# Substitutions in a Minibinder Against PurQ

The target is phosphoribosylformylglycinamidine synthase subunit PurQ from Chelativorans sp.

Target sequence: MKSAVIQLPGLNRDRDMIAALTKISGQAPVTVWQTETELPEVDLIVIPGGFSYGDYLRCGAIAARMPVMKAVAEKAAKGVLVIGVCNGFQILLEAGLLPGALMRNASLKFVCREVKLQVANANTAFTRAYAPGQIIRCPVAHHDGNFFAAPETLARIEGEGQVAFRYAEGTNPNGSINDIAGIVNGAGNVLGLMPHPENLVEAAHGGTDGRALFESVLGRAA

Starting binder sequence: QRPRLTDPRDRRDARILIEFAERELAKSGGGDPELEFYRRWLLAALGDSEEDLDDLEAEYERRLPDFEAARIARFQ

The predicted pose of the binder on its target:
């Protein structure tokens, strides 16, 4: 599987994503810089998380408009798989590739902890290696992870099976509406999620619950 | 107080973000208050502005409801 990791200013967790993709796919992703206007032929594009500038800057509001994101949107419109994690999810929302918005956490505080997720839809390109309704553990680290959608948009997301993951067992860390932790677009080829599956792909991480997401993209059942 | 940006990579990335924000603000004719706020914050964090970073962060907290309302309107 050929993959690309997008490097945008302020993102600092690209290394974890590169390591996860390399380990699971056996092929290192190509790195694509923010100023590039074209992407190589790839099966998967990943916008990693991370944030260098503290609690008061949503760098995704700027980064979503950079030239590389126009190229990402063009590839997504042609059906290329896209994943945005944490700040990458924010960037996908800001770029209009996913519906909804991320708000300040309901507590108004930074959260960094392990949550539980339910696989709310196991029939997506990103979830088919999970069992329906499976509960997984996954770490979060964010200040602006509170997902919101207006009533009509929320009804569409819910009614069309666009919720891929929900926070489960009372572990919603940020106030996201309906416990939504991750969504896909209408076409099913773009995923955004707040938790970090790339940090749970090998035993040294303390668990492998994130691995099946990447295996789903490879088209292999785990 | 929050530390200013001191890591050379963070400083370089902040300048890239500022330059890009300025180009985008020029296109919109000043119609993006949250983007304008981020430019001001980044300049202050670099030490390239007379604005106080603590004052800016207090301003952000006061304006957050307005910024979030605009996000809801834009992204629906």
């Amino acid at each position: 599987m050929k993959s690309a990791v997008i490097q945008l200013p302020g993102l600092n967790r690209d290394r974890d994503m590169i390591a996860a993709l390399t380990k699971i796919s056996g092929q290192a992703p190509v790195t694509v810089w923010q100023t590039e206007t074209e992407l190589p032929e790839v099966d998967l594009i990943v916008i990693p998380g991370g944030f260098s500038y503290g609690d008061y800057l949503r760098c995704g509001a700027i980064a979503a408009r950079m030239p590389v994101m126009k190229a990402v949107a063009e590839k997504a419109a042609k059906g290329v798989l896209v994943i945005g994690v944490c700040n990458g999810f924010q960037i996908l929302l800001e770029a209009g590739l996913l519906p909804g918005a991320l708000m300040r956490n309901a507590s108004l505080k930074f959260v960094c902890r392990e949550v539980k997720l339910q696989v709310a839809n196991a029939n997506t390109a990103f979830t088919r290696a999970y069992a329906p309704g499976q509960i997984i553990r996954c770490p979060v680290a964010h200040h602006d992870g509170n997902f919101f959608a207006a009533p009509e948009t929320l009804a569409r997301i819910e009614g069309e099976g666009q919720v891929a993951f929900r926070y489960a067992e009372g572990t919603n860390p940020n106030g996201s509406i309906n416990d939504i932790a991750g969504i896909v677009n209408g076409a099913g080829n773009v995923l955004g999620l707040m938790p970090h599956p790339e940090n749970l792909v090998e035993a040294a991480h303390g668990g492998t619950d994130g691995r099946a997401l990447f295996e789903s993209v490879l088209g292999r059942a785990a | 107080q929050r530390p200013r940006l001191t890591d050379p990579r963070d400083r370089r990335d902040a300048r890239i973000l500022i330059e890009f924000a300025e180009r985008e603000l020029a296109k919109s004719g000043g119609g993006d208050p949250e983007l304008e706020f981020y430019r001001r914050w980044l300049l202050a964090a670099l030490g390239d502005s007379e604005e106080d970073l603590d004052d800016l962060e207090a301003e952000y907290e006061r304006r957050l409801p307005d910024f979030e309302a605009a996000r809801i309107a834009r992204f629906q």

All structures here are computed, and every effect on binding is a prediction that no experiment has tested.

## Glu24Gln

Each mutant is compared with the template, the best design so far, which is initially the starting binder. Glu24, in binder helix 1, rests against target Arg65, and Glu24Gln turns its carboxylate into an amide.

Predicted affinity falls, so the template is unchanged. Gln24 only grazes Arg65, and a salt bridge between binder Glu34 and target Arg58 disappears. Looser contact with these arginines may explain the decline.

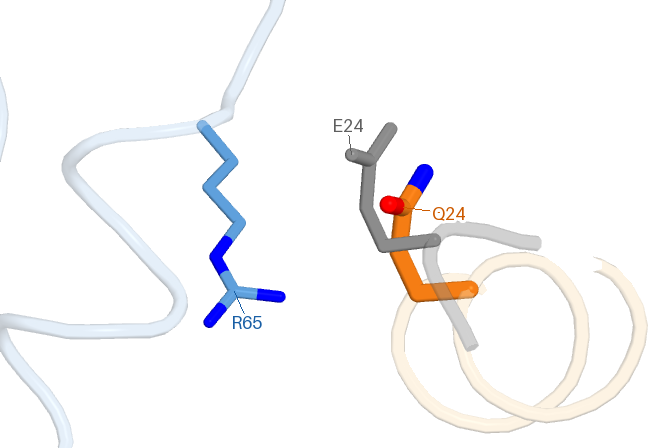
Glu24Gln beside target Arg65, with the old side chain in gray, the new one in orange and target residues in blue. In every panel, a dashed line is a polar contact in that particular model; the discussion ignores those that don't recur across predictions.

## Ile72Phe

In binder helix 3, Ile72 lies against target Met103 and Phe148, both in strands. Ile72Phe introduces a larger, aromatic side chain.

This mutant is a poorer predicted binder and is set aside. The ring keeps Phe148 and reaches target Ala101, Ala149 and Ala150, but leaves Met103. Isoleucine probably fits the patch better, although hydrogen bonds lost at target Tyr53 could also matter.

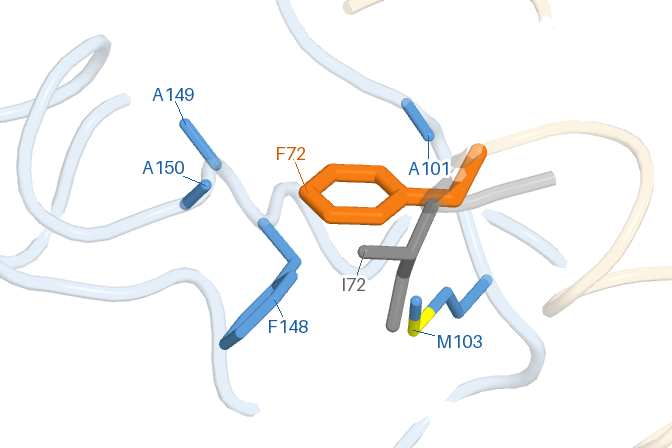
Ile72Phe with target Ala101, Met103, Phe148, Ala149 and Ala150.

## Glu57Phe

Glu57Phe replaces an acidic residue of binder helix 3 that touches target Tyr56.

The substitution is expected to reduce affinity, and Glu57 stays. Phenylalanine meets the same tyrosine and finds no other partner, while binder Glu61 loses its contact with Tyr56. The added hydrophobic surface seems to bring little in return.

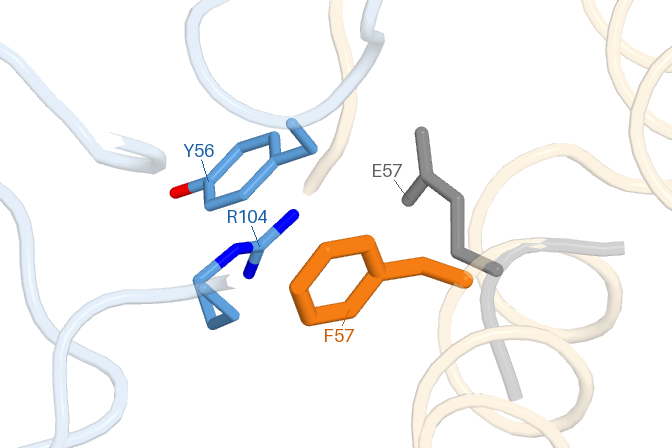
Glu57Phe near target Tyr56 and Arg104.

## Arg9Lys

Arg9, in binder helix 1, has no lasting contact with the target. Arg9Lys keeps the positive charge but carries it on a smaller group.

Predicted affinity rises slightly, and Lys9 enters the template. It forms a hydrogen bond to the backbone of target Leu11, a plausible source of the small gain. Loops such as this one often leave backbone groups free to pair with a partner.

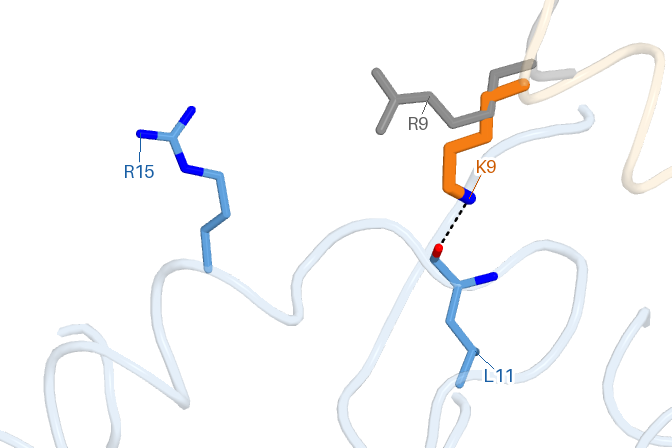
Arg9Lys with target Leu11 and Arg15.

## Trp41Phe

Trp41 of binder helix 2 sits against target Tyr53 and Leu57. Trp41Phe shrinks its ring system.

Predicted affinity is essentially unchanged, and the template keeps tryptophan. Phe41 holds both partners and also touches target Tyr56, suggesting that a single ring covers this surface adequately.

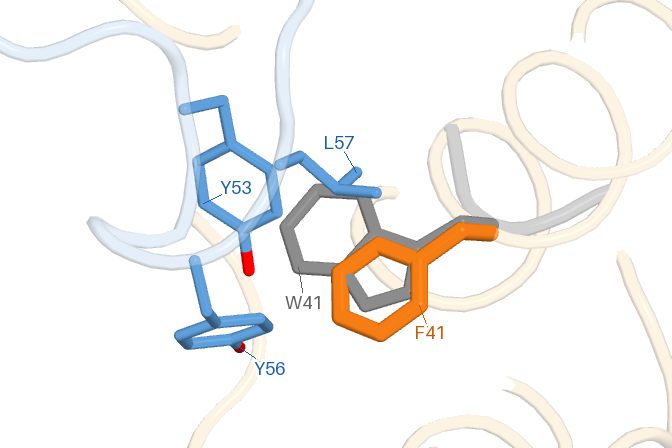
Trp41Phe with target Tyr53, Tyr56 and Leu57.

## Ile16Leu

Ile16, in binder helix 1, contacts Pro9 in a target loop. Ile16Leu preserves the side chain's size but moves its branch point outward.

The mutant comes out behind in the prediction and is dropped. Leu16 leaves Pro9 and only brushes target Gln34 and Met66, while binder Asp10 and Ala14 lose backbone hydrogen bonds to target Tyr53. In this template, the shape of isoleucine may help seat the helix.

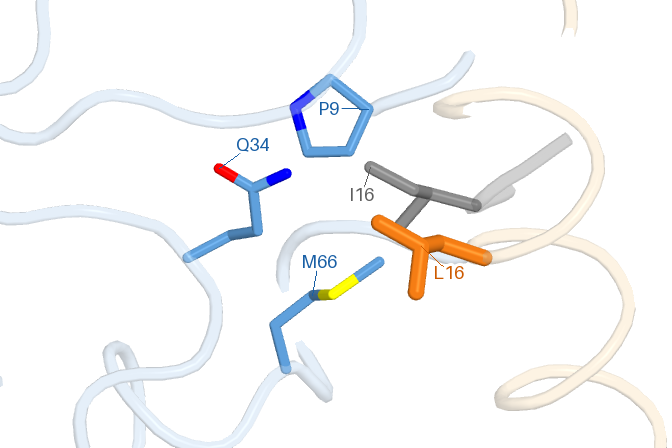
Ile16Leu with target Pro9, Gln34 and Met66.

## Arg71Gln

Arg71 of binder helix 3 touches target Met103, hydrogen-bonds to the backbone of target Leu102, and lies against the similarly charged target Arg58. Arg71Gln makes the position neutral.

The prediction puts this mutant level with the template, so Arg71 remains. Gln71 hydrogen-bonds to target Arg58 and Glu94 and touches Ala101. Relief from repulsion perhaps offsets the loss of arginine's own contacts.

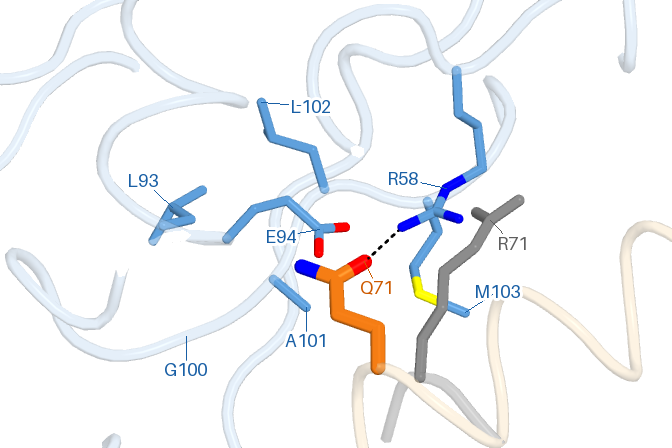
Arg71Gln among target residues including Arg58, Glu94, Ala101, Leu102 and Met103.

## Ile16Ala

Ile16Ala trims the binder side chain that meets target Pro9 to a methyl group.

Predicted affinity falls sharply, and isoleucine is retained. Ala16 makes no consistent contact with the target. Binder Asp13 also loses Pro9, and the backbone hydrogen bonds from binder Asp10 and Ala14 to target Tyr53 vanish. Leucine lost those bonds too, so the larger penalty probably reflects the missing nonpolar bulk.

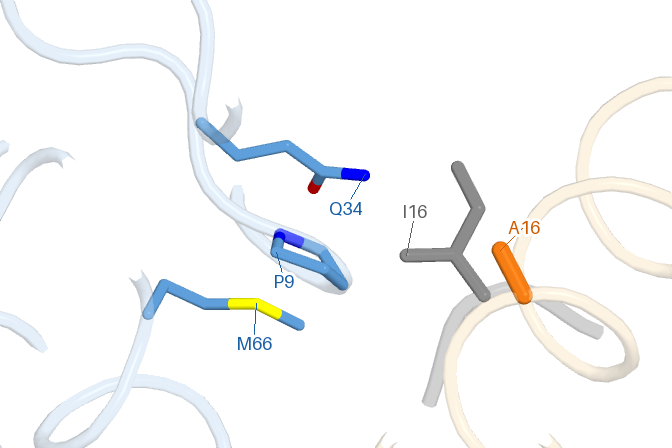
Ile16Ala with target Pro9, Gln34 and Met66.

## Tyr60Phe

In the current template, Tyr60 of binder helix 3 makes only glancing contact with target Tyr56, Arg58 and Arg104. Tyr60Phe removes its hydroxyl.

Predicted affinity holds steady, and the substitution is not adopted. Phe60 settles against Arg104. The hydroxyl appears to contribute little, as is reasonable for a group with no hydrogen bond to the target.

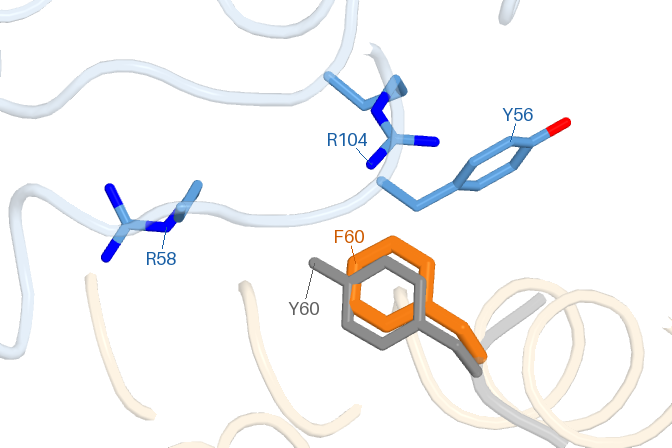
Tyr60Phe with target Tyr56, Arg58 and Arg104.

## Leu17Trp

Leu17, in binder helix 1, nestles among target Pro9, Tyr53 and Ile62. Leu17Trp puts a much larger side chain into this hydrophobic cluster.

Predicted affinity decreases, and Leu17 stays. Tryptophan keeps those partners, adds target Ala63 and Met66, and hydrogen-bonds to Tyr53 and the Pro9 backbone. However, binder Asp10 and Ala14 each lose a contact with Tyr53, and binder Glu24 leaves target Arg65. The bulky ring may gain its contacts at the expense of the rest of the helix.

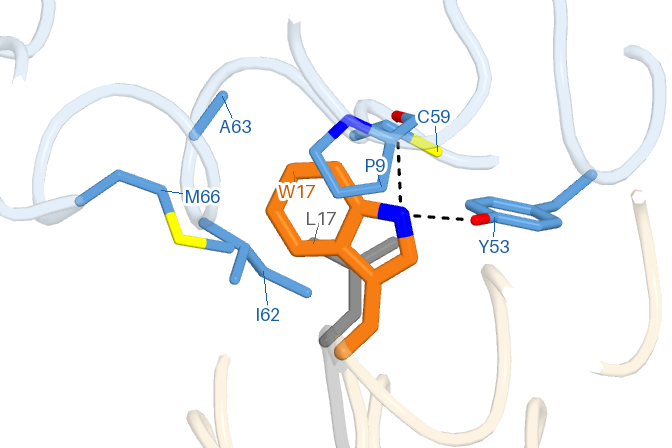
Leu17Trp with target Pro9, Tyr53, Cys59, Ile62, Ala63 and Met66.

## Arg2Phe, Phe20Val and Leu43Ile

This mutant combines Arg2Phe in the binder's N-terminal loop, Phe20Val in helix 1 and Leu43Ile in helix 2. Phe20 lies against target Ile62, Arg65 and Met66, whereas Arg2 and Leu43 have no regular partner on the target.

The combination comes out ahead in the prediction and becomes the template. Phe2 reaches target Tyr56 and Leu57, Val20 keeps the partners of the larger ring, and Ile43 stays out of the interface. Nearby, binder Ile16 gains target Met66 and binder Leu17 gains target Ala63. Either new hydrophobic contact from the loop or a closer fit of helix 1 could be responsible, and no single substitution can be credited.

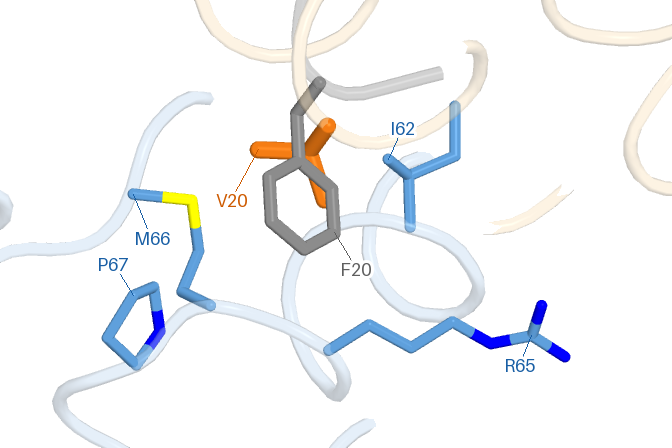
Phe20Val with target Ile62, Arg65, Met66 and Pro67.

## Phe75Asn

Phe75, in the binder's C-terminal loop, leans on target Glu94. Phe75Asn exchanges the ring for a short amide.

The substitution is expected to enhance affinity and is carried forward. Asn75 hydrogen-bonds to the backbone of target Leu93, Leu98 and Gly100, and its own backbone pairs with that of Gly100. Binder Gln76 also gains a hydrogen bond to target Thr153. Because an amide both donates and accepts hydrogen bonds, it likely suits this stretch of accessible backbone better than a nonpolar ring does.

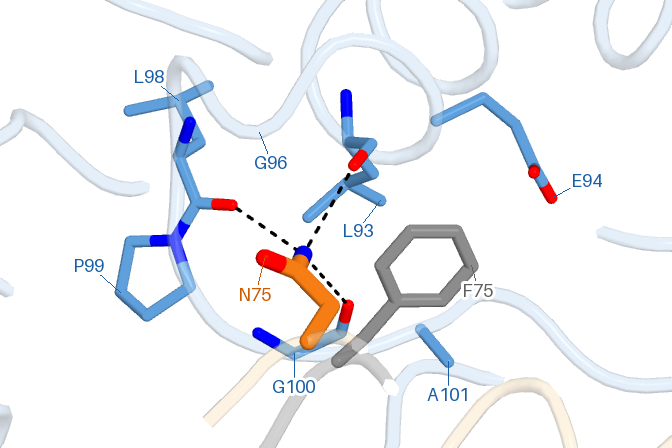
Phe75Asn among target residues including Leu93, Glu94, Leu98 and Gly100.

## Phe2Pro, Tyr38Ile and Asn75Gln

Here Phe2Pro, Tyr38Ile and Asn75Gln are made together. In the template, binder Phe2 touches target Tyr56, Tyr38 of binder helix 2 covers target Leu57, Arg58 and Ala61, and binder Asn75 makes the hydrogen bonds just described.

Predicted affinity barely moves, and none of the three is kept. Pro2 still meets Tyr56, while Ile38 keeps Leu57 and Arg58 and trades Ala61 for target Cys59 and Ile62. The longer Gln75 touches target Gly100 but redirects its hydrogen bonds to the backbone of target Phe148 and Ala150. Each replacement may be tolerated, or gains and losses may cancel.

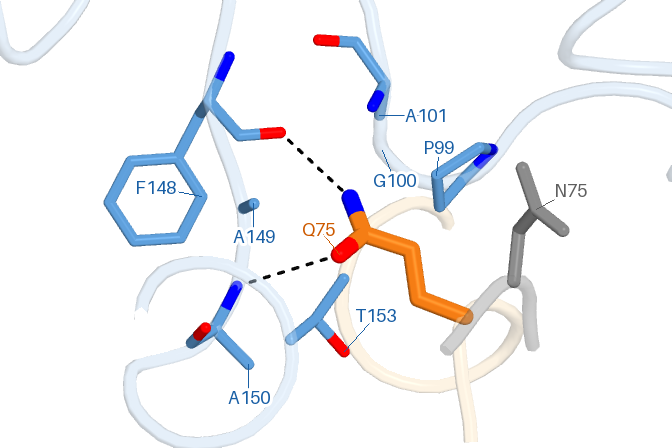
Asn75Gln among target residues including Gly100, Phe148, Ala150 and Thr153.

## Leu35Tyr

Leu35 of binder helix 2 contacts target Ile62. Leu35Tyr introduces a longer side chain with a polar tip.

The result is a poorer predicted binder, so leucine remains. Tyr35 keeps Ile62 and hydrogen-bonds to target Arg65 and the backbone of target Ala61. Meanwhile, binder helix 1 loses contacts with target Ser52, Pro9 and Cys59. As with Leu17Trp, making room for a large ring near Ile62 may disturb the fit elsewhere.

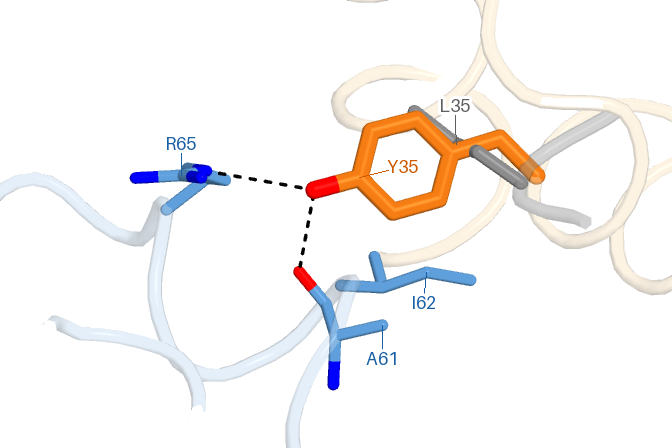
Leu35Tyr with target Ala61, Ile62 and Arg65.

## Ile16Leu in the Val20 template

Ile16Leu is now made in a template where binder Ile16 touches target Met66 as well as Pro9.

This time predicted affinity stays about the same, and Ile16 is kept. Leu16 merely skims target Gln34, and the backbone hydrogen bonds to target Tyr53 are again lost. New contacts may compensate, including binder Pro3 against target Tyr56 and a hydrogen bond from binder Arg23 to the backbone of target Arg65. The cost of a substitution can depend on the surrounding sequence.

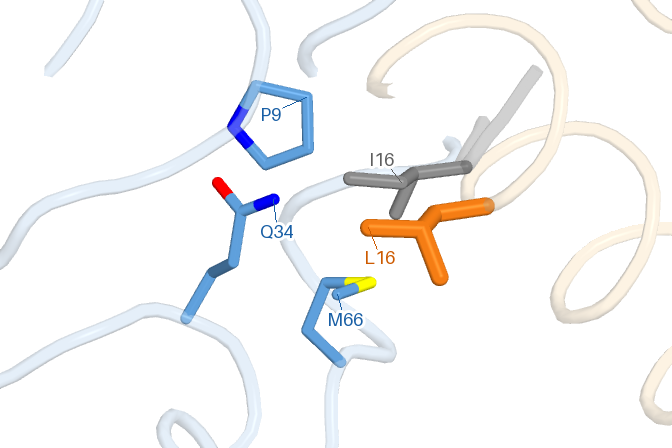
Ile16Leu beside target Pro9, Gln34 and Met66.

## Trp41Met

Binder Trp41 still rests on target Tyr53 and Leu57. Trp41Met replaces its rings with a flexible nonpolar chain.

The mutant comes out even in the prediction, leaving the template as it is. Met41 keeps only Leu57, while binder Pro3 gains contact with target Tyr56 and Leu57. Together with Trp41Phe, this suggests that hydrophobic contact with Leu57 is sufficient here.

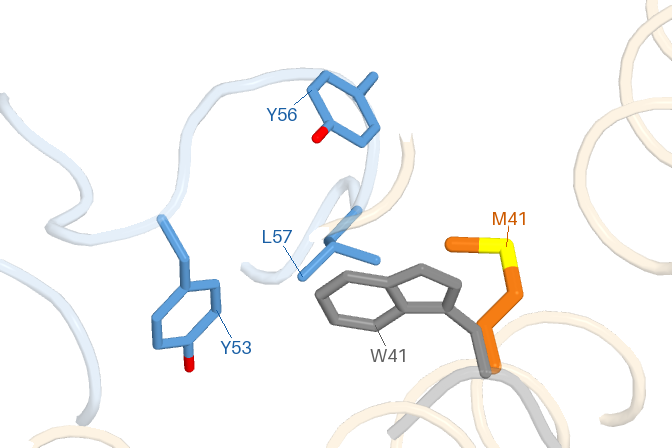
Trp41Met with target Tyr53, Tyr56 and Leu57.

## Glu24Trp

Glu24Trp places a broad aromatic side chain where glutamate, in binder helix 1, lies against target Arg65.

Predicted affinity increases slightly, and the mutant becomes the template. Trp24 also lies against Arg65, so no new partner explains the gain, though an indole can interact favorably with arginine's flat, charged group. Since glutamine nearly lost this contact and fared worse, contact with Arg65 seems to matter more than negative charge.

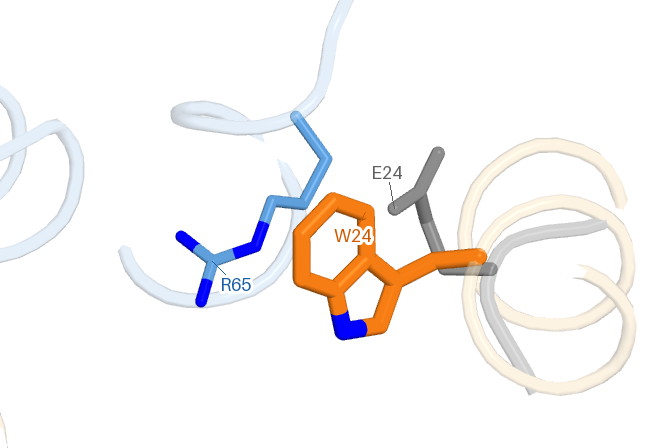
Glu24Trp beside target Arg65.

## The final design

The best design overall carries Arg2Phe, Arg9Lys, Phe20Val, Glu24Trp, Leu43Ile and Phe75Asn. It is a far better predicted binder than the starting design, and its interface is modeled with confidence.

Final sequence: QFPRLTDPKDRRDARILIEVAERWLAKSGGGDPELEFYRRWLIAALGDSEEDLDDLEAEYERRLPDFEAARIARNQ

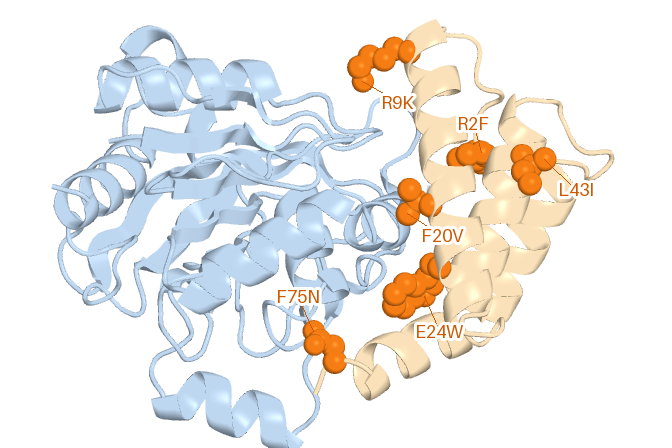
The final complex, with the target in pale blue, the binder in pale orange and side chains that differ from the start as orange spheres.

## What PurQ wants from a binder

The predictions favor aliphatic side chains of moderate size against target Pro9, Ile62 and Met66, supplied by binder Ile16, Leu17, Val20 and Leu35. Beside them, binder Phe2, Tyr38 and Trp41 cover the surface around target Leu57, and position 41 also accepts phenylalanine or methionine. Phe2 and Val20 are supported only as part of a combination.

Around this core, the predictions favor hydrogen bonds to the target's backbone, from binder Asn75 near target Gly100 and, more modestly, from binder Lys9 to target Leu11. They slightly prefer tryptophan at binder position 24, against target Arg65. The final model also retains salt bridges from binder Glu34, Glu61 and Arg74 to target Arg58, Arg104 and Glu94, respectively, though no mutant tests these directly.

Above all, the predictions argue against shrinking binder position 16 to alanine, and even leucine there is neutral at best. They also disfavor glutamine at 24 and the aromatic replacements tried at 17, 35, 57 and 72, each of which comes with lost contacts elsewhere in the interface.